Side-chain replacements in a minibinder

The target is a pyridoxamine 5'-phosphate oxidase N-terminal domain-containing protein.

Target sequence: MASSLNDAGRALVDGPNFATIATINPDGSPQTSVVWVARDGADLLFSTVVGRKKDRNLRRDPRVSVSIFDIAQPYSYIEVRGEVTLTEEGGRELINSLSQKYTGADYTADGPEDVRVVVRLTPQRVVGTAA

Starting binder sequence: GLSEKEKKELLDILMQMAKQNYENGEFPPDQYEGKSYEEIMAIFREKAKAIIAEGLTARQAITKFMEYFQ

Backbone model:
């Protein structure tokens, strides 16, 4: 089992695949959501907004598991485990970059008071058929 | 393009997406403050119809609709 992405794992993250991120609810149960993902070197980046469920879960408990499979070859996949950091700096830039990656355009759906959060995952464990 | 049957199936998928994100608290909150669930779903139905009318593949349409919940 690896502690960082290899070439195959990086290709899964960089490709047009969706990520499923698992966060921990107040009662300890898991919550998953399907999100866009980007890579910054060894790290995975996700975008959220202050006050959303995953933002609240991650502020209380930063542990995550992230599953990414190749949409064209679903048995090729990784699971990335680790703890995230949350920062507001760069949040607008990240959501625009993600929107460019997935839709080809800058992001326009936020309200004027939405505060974007960069969720940064430095992998601690990488498992799966592309690990 | 998508057939009319495929467009109806896609609309159902996109509306399920909106419902699940609303129920899961992954919804953009300030644009819809003060609106009922029914009003919000009606708004997203029109957004979904507009995306479907663009002539995208089903995957492209789903990806574009996901932007509202990122």
């Amino acid at each position: 089992m690896a502690s960082s992405l290899n070439d195959a794992g990086r290709a899964l993250v960089d490709g047009p695949n969706f990520a499923t991120i698992a966060t921990i609810n107040p009662d300890g149960s898991p919550q998953t959501s399907v999100v866009w993902v980007a890579r910054d070197g060894a790290d995975l980046l996700f975008s959220t907004v202050v006050g959303r469920k995953k933002d609240r879960n991650l502020r209380r408990d930063p542990r995550v598991s992230v599953s990414i499979f190749d949409i064209a070859q679903p048995y090729s996949y990784i699971e990335v485990r680790g703890e995230v950091t949350l920062t507001e700096e760069g949040g607008r830039e990240l959501i625009n970059s993600l929107s460019q990656k997935y839709t080809g355009a800058d992001y326009t759906a936020d309200g004027p008071e939405d505060v974007r959060v960069v969720v940064r995952l430095t992998p601690q464990r990488v498992v799966g058929t592309a690990a | 393009g998508l057939s009319e049957k495929e467009k109806k199936e896609l609309l159902d998928i996109l509306m399920q997406m909106a419902k699940q994100n609303y129920e899961n608290g992954e919804f953009p909150p300030d644009q819809y403050e003060g609106k009922s669930y029914e009003e919000i779903m009606a708004i997203f139905r029109e957004k979904a119809k507009a995306i479907i009318a663009e002539g995208l593949t089903a995957r492209q349409a789903i990806t574009k609709f996901m932007e509202y919940f990122q």

All structures and binding effects here are computed predictions, not experimental measurements.

Problem: Binder loop residue F27 only grazes target R52. Does F27L leave binding better or worse than in the starting sequence?

Solution: Better, by prediction. L27 also just grazes R52, but nearby the binder's E26 backbone gains a hydrogen bond to R52, binder P29 meets target G51, and binder Q31 hydrogen-bonds to target D114. Leucine may let the loop settle closer. This variant becomes the parent sequence, the basis for further replacements until another outranks it.

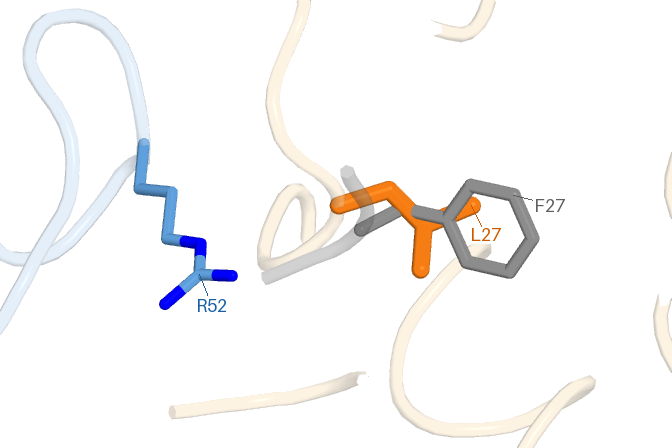
F27L beside target R52, with the old side chain gray, the new one orange and the target blue. Here and below, any dashes link polar atoms that lie close in one sampled model; some don't hold up in repeat predictions, and the text doesn't count them.

Problem: M66, in binder helix 3, rests against target F18, V34 and W36. Does M66V reduce binding?

Solution: Yes, predicted binding falls sharply. The variant cannot be placed reliably on the target. Short, branched valine probably cannot match methionine's reach into this hydrophobic patch.

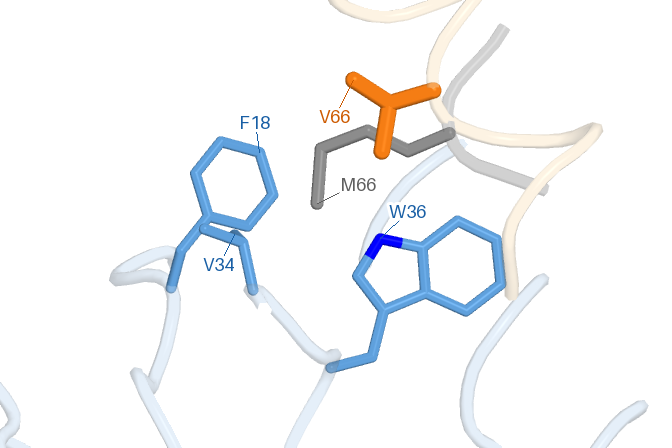
M66V with target F18, V34 and W36.

Problem: Binder Y68 touches target A109. Binder Q70 lies against target V35 and W36, hydrogen-bonds to the W36 backbone, and bonds through its own backbone to target R52 and R116. Is Y68E/Q70F an improvement?

Solution: No, it is a large predicted regression. No dependable bound arrangement emerges. Losing either tyrosine's ring or glutamine's amide could be responsible.

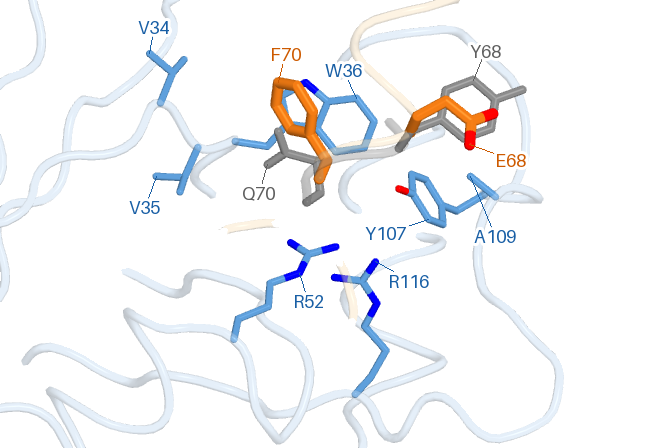
Y68E/Q70F with target W36, R52, A109 and R116.

Problem: Binder E67, in helix 3, contacts target W36 and Y107, and its backbone hydrogen-bonds to Y107. Is E67Q neutral for binding?

Solution: No, it is predicted to be beneficial. Q67 keeps those contacts and adds target A109, while the binder's Y68 backbone bonds to target R52. An uncharged amide may sit more comfortably than a carboxylate against these aromatic rings. E67Q joins the parent sequence.

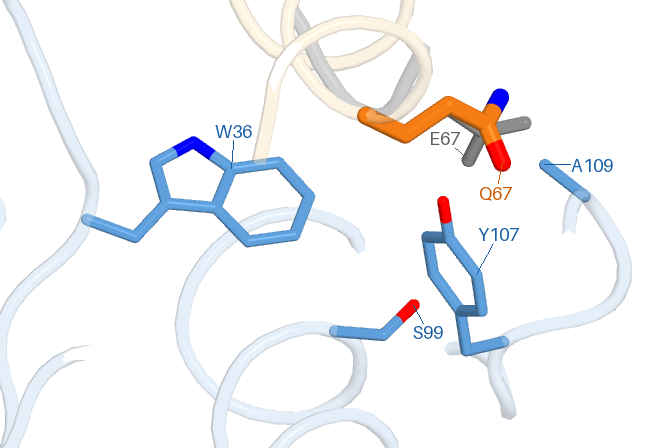
E67Q with target W36, Y107 and A109.

Problem: Binder loop residue E26 lies against target K54, forming a salt bridge and a hydrogen bond to its backbone. It also hydrogen-bonds to target Q31 and R52. Does E26W bind better or worse than the parent sequence?

Solution: Far worse, in the model. W26 merely leans on R52, and binder residues 29 to 31 lose packing contacts. Aromatic bulk apparently cannot stand in for the carboxylate's polar network.

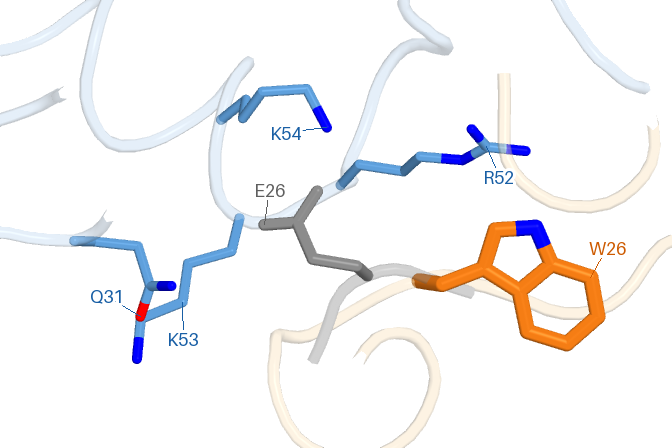
E26W with target Q31, R52 and K54.

Problem: Binder Y68 touches target A109, and its backbone bonds to target R52. Does Y68R reduce binding?

Solution: Yes, computed binding drops steeply. R68 only brushes target Y107 and A109, while binder M66 loses target W36 and binder Q67 loses A109. The tyrosine ring probably helps seat this end of helix 3.

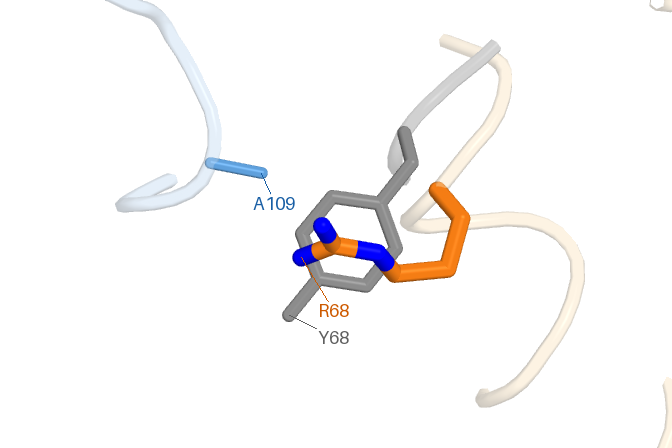
Y68R beside target A109.

Problem: Binder L27 grazes target R52, and the backbone of binder F69, in helix 3, hydrogen-bonds to that arginine. Does L27A/F69L represent an improvement?

Solution: No, a large regression is predicted. Both new residues make only glancing contact with R52, and the loop contacts gained with F27L disappear. The smaller side chains may leave the loop poorly supported, though neither can be blamed alone.

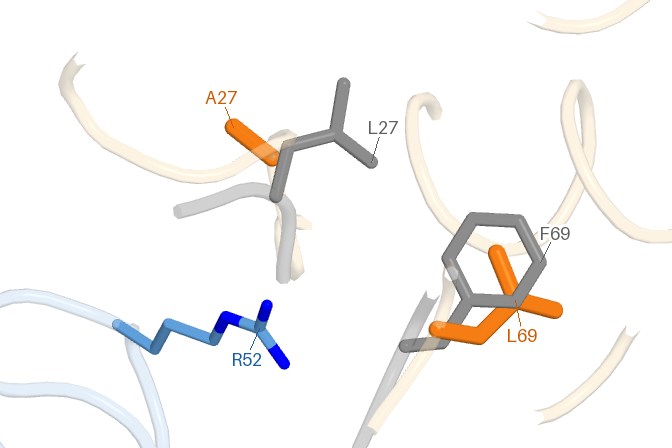
L27A/F69L around target R52.

Problem: Binder Q67 contacts target W36, Y107 and A109, with a backbone hydrogen bond to Y107. Is Q67F a neutral change?

Solution: No, it is predicted to be detrimental. F67 keeps these contacts, but binder T63, M66 and Y68 lose theirs with target Y102, W36 and R52, respectively. The ring seems to fit at its neighbors' expense.

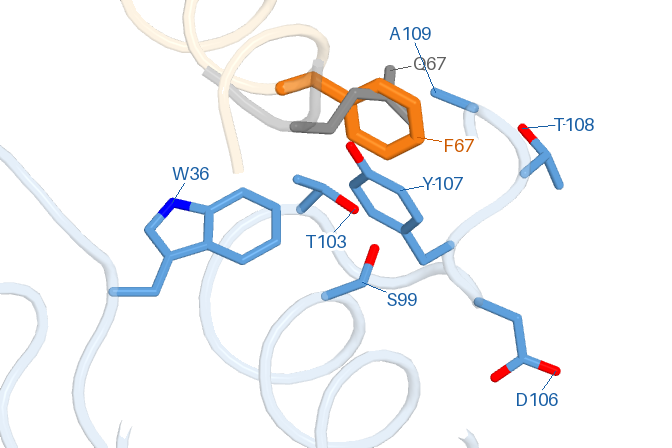
Q67F with target W36, Y107 and A109.

Problem: Binder I13, in helix 1, has no lasting target contact, while binder R59, in helix 3, touches target I71. Does I13V/R59L leave binding better or worse?

Solution: Better, as modelled. V13 stays off the interface, and L59 contacts target F18 as well as I71, although binder Q67 and Y68 give up the contacts gained with E67Q. Leucine plausibly suits this nonpolar patch, but its effect is not separated from that of I13V. Both replacements enter the parent sequence.

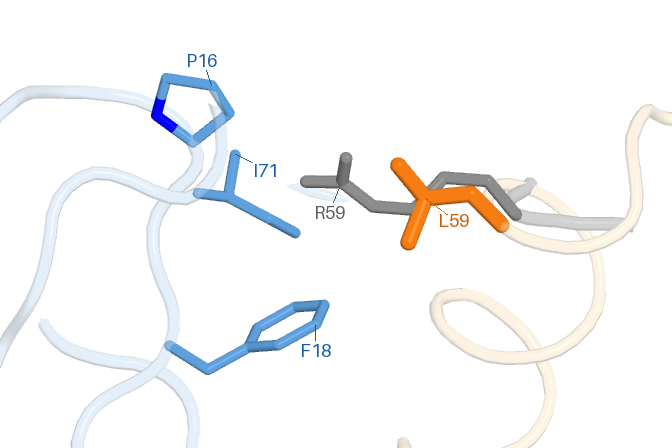
R59L with target P16, F18 and I71.

Problem: Binder T63, in helix 3, sits against target F18 and Y102. Does T63Y weaken binding?

Solution: Yes, the predicted loss is large. Y63 keeps both partners, reaches target P16 and hydrogen-bonds to its backbone, so the contacts do not explain the result. Tyrosine may simply be too bulky here.

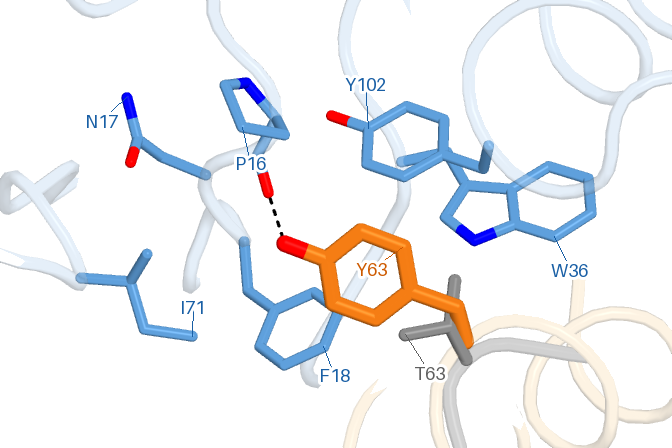
T63Y with target P16, F18 and Y102.

Problem: Binder loop residue D30 lies against target E113, which is also negative. Is D30A an improvement?

Solution: Yes, an improvement is predicted. A30 still touches E113, and binder Q31 now packs against target D114. Removing the carboxylate probably relieves repulsion from this acidic target loop. D30A is carried into the parent sequence.

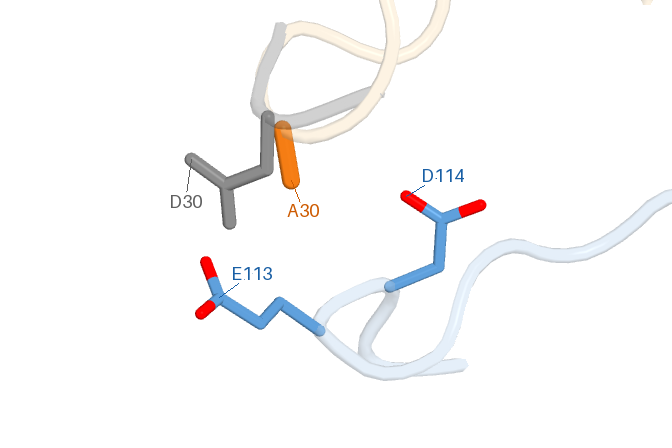
D30A with target E113 and D114.

Problem: Binder L27 has only a light contact with target R52. Is L27D neutral for binding?

Solution: No, it is computed to be highly detrimental. D27 still only skims R52, forming no salt bridge. Binder Q31 loses its packing against target D114, although binder E26 and Q70 reach target K53 and I95, respectively. Leucine's nonpolar side chain may matter mainly for shaping the loop.

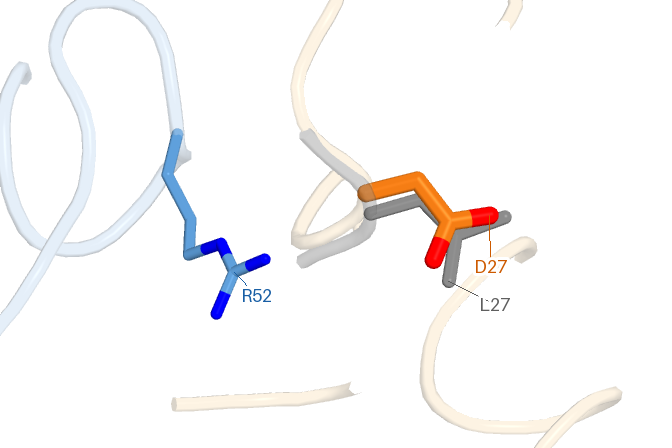
L27D beside target R52.

Problem: Binder M66 nestles among target F18, V34, V35 and W36. Does M66W bind better or worse than the parent sequence?

Solution: Far worse, by prediction. W66 retains only V34, adding a hydrogen bond to its backbone, and binder L59 loses target F18. With valine also disfavored, the site appears to need a long, flexible hydrophobic side chain.

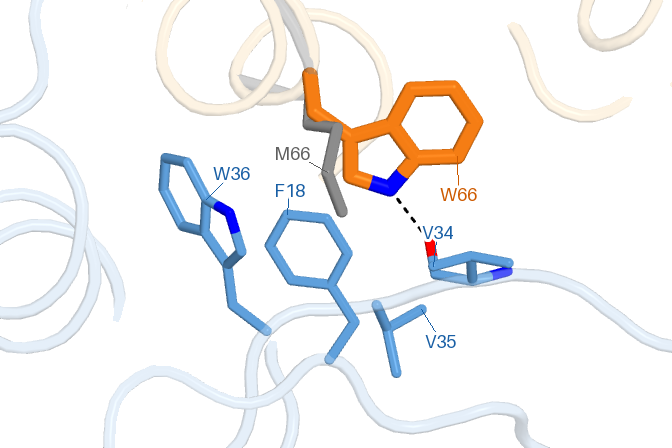
M66W with target F18, V34, V35 and W36.

Problem: Binder E26 pairs with the charge of target K54 and hydrogen-bonds to target Q31, R52 and K54. Does E26R reduce binding?

Solution: Yes, expected binding is much weaker. R26 keeps the backbone bond to R52, bonds to the backbone of target T32 and touches target S33, but the links to K54 and target Q31 vanish. A positive charge likely suits this basic stretch poorly.

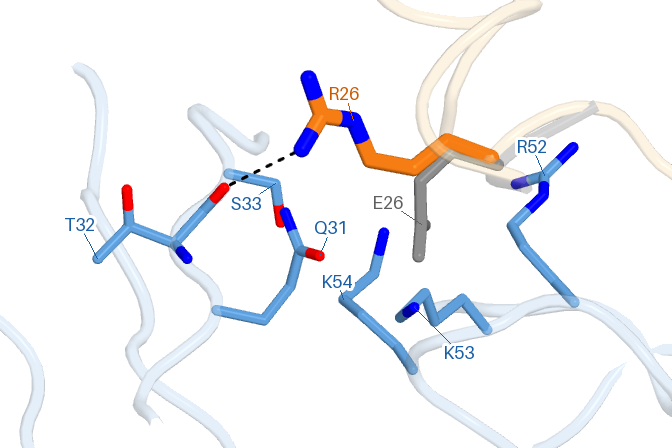
E26R with target T32, S33, R52 and K54.

Problem: Binder loop residue Q31 contacts target G111 and D114, hydrogen-bonding to D114 and the target's A109 backbone. Binder T63 touches target F18 and Y102. Does Q31E/T63I improve binding?

Solution: No, it is a predicted regression. E31 bonds to the backbone of G111 instead and brings a negative charge close to D114. I63 keeps threonine's partners, but binder L59 loses target F18 and I71, and binder K64 loses target T103. Repulsion, a shifted helix or both could be the cause.

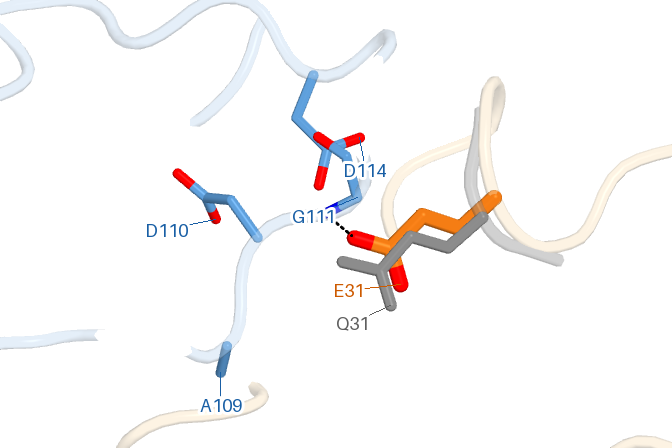
Binder Q31E with target A109, G111 and D114.

Problem: Binder loop residue G25 shares a backbone-to-backbone hydrogen bond with target K53. Is G25W a neutral change?

Solution: No, it is strongly detrimental in the model. W25 loses that bond and only brushes target G51, R52 and K53. Binder N24 and E26 lose their bonds to target Q31, and E26 loses its bond to R52, despite gaining a salt bridge to target R56. Glycine probably permits a close approach that tryptophan blocks.

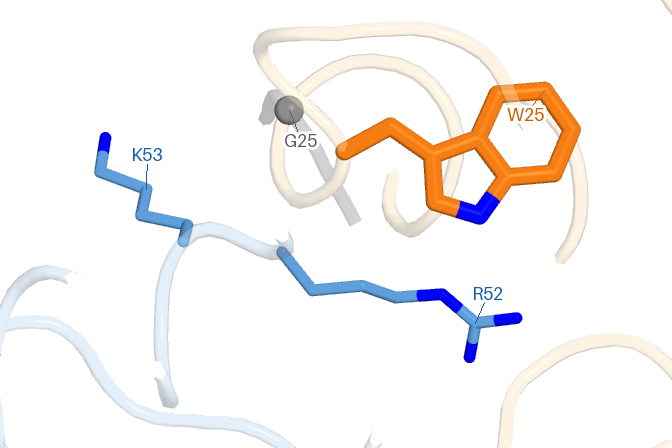
G25W with target R52 and K53.

The best design overall carries I13V/F27L/D30A/R59L/E67Q. It has a confidently modelled interface and is predicted to bind far better than the start.

Final binder sequence: GLSEKEKKELLDVLMQMAKQNYENGELPPAQYEGKSYEEIMAIFREKAKAIIAEGLTALQAITKFMQYFQ

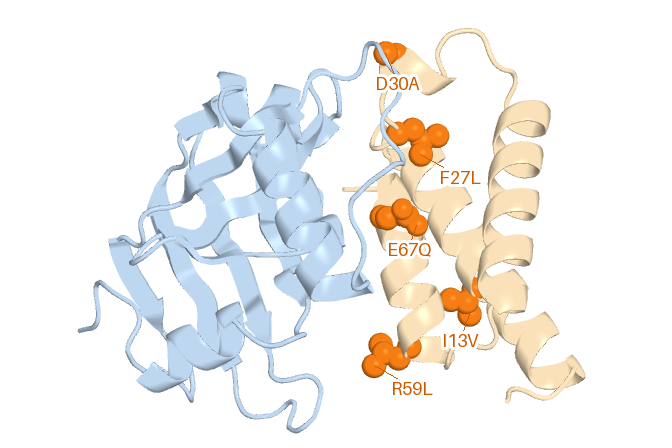
The final complex, with the target pale blue, the binder pale orange and side chains that differ from the start as orange spheres.

The predictions favor a binder that grips this target with a loop and a helix. In the binder's loop, they favor glycine at 25, glutamate at 26 facing target K54, a medium-sized aliphatic residue at 27, and uncharged residues at 30 and probably 31, beside target E113 and D114. Along binder helix 3, they favor compact threonine at 63, flexible methionine at 66, a neutral amide at 67 and tyrosine at 68. Leucine at 59, phenylalanine at 69 and the terminal glutamine at 70 are supported only by paired replacements. The predictions argue against large aromatic side chains at binder positions 25, 26, 63, 66 and 67, valine at 66, negative charge at 27 or 30, and arginine at 26 or 68.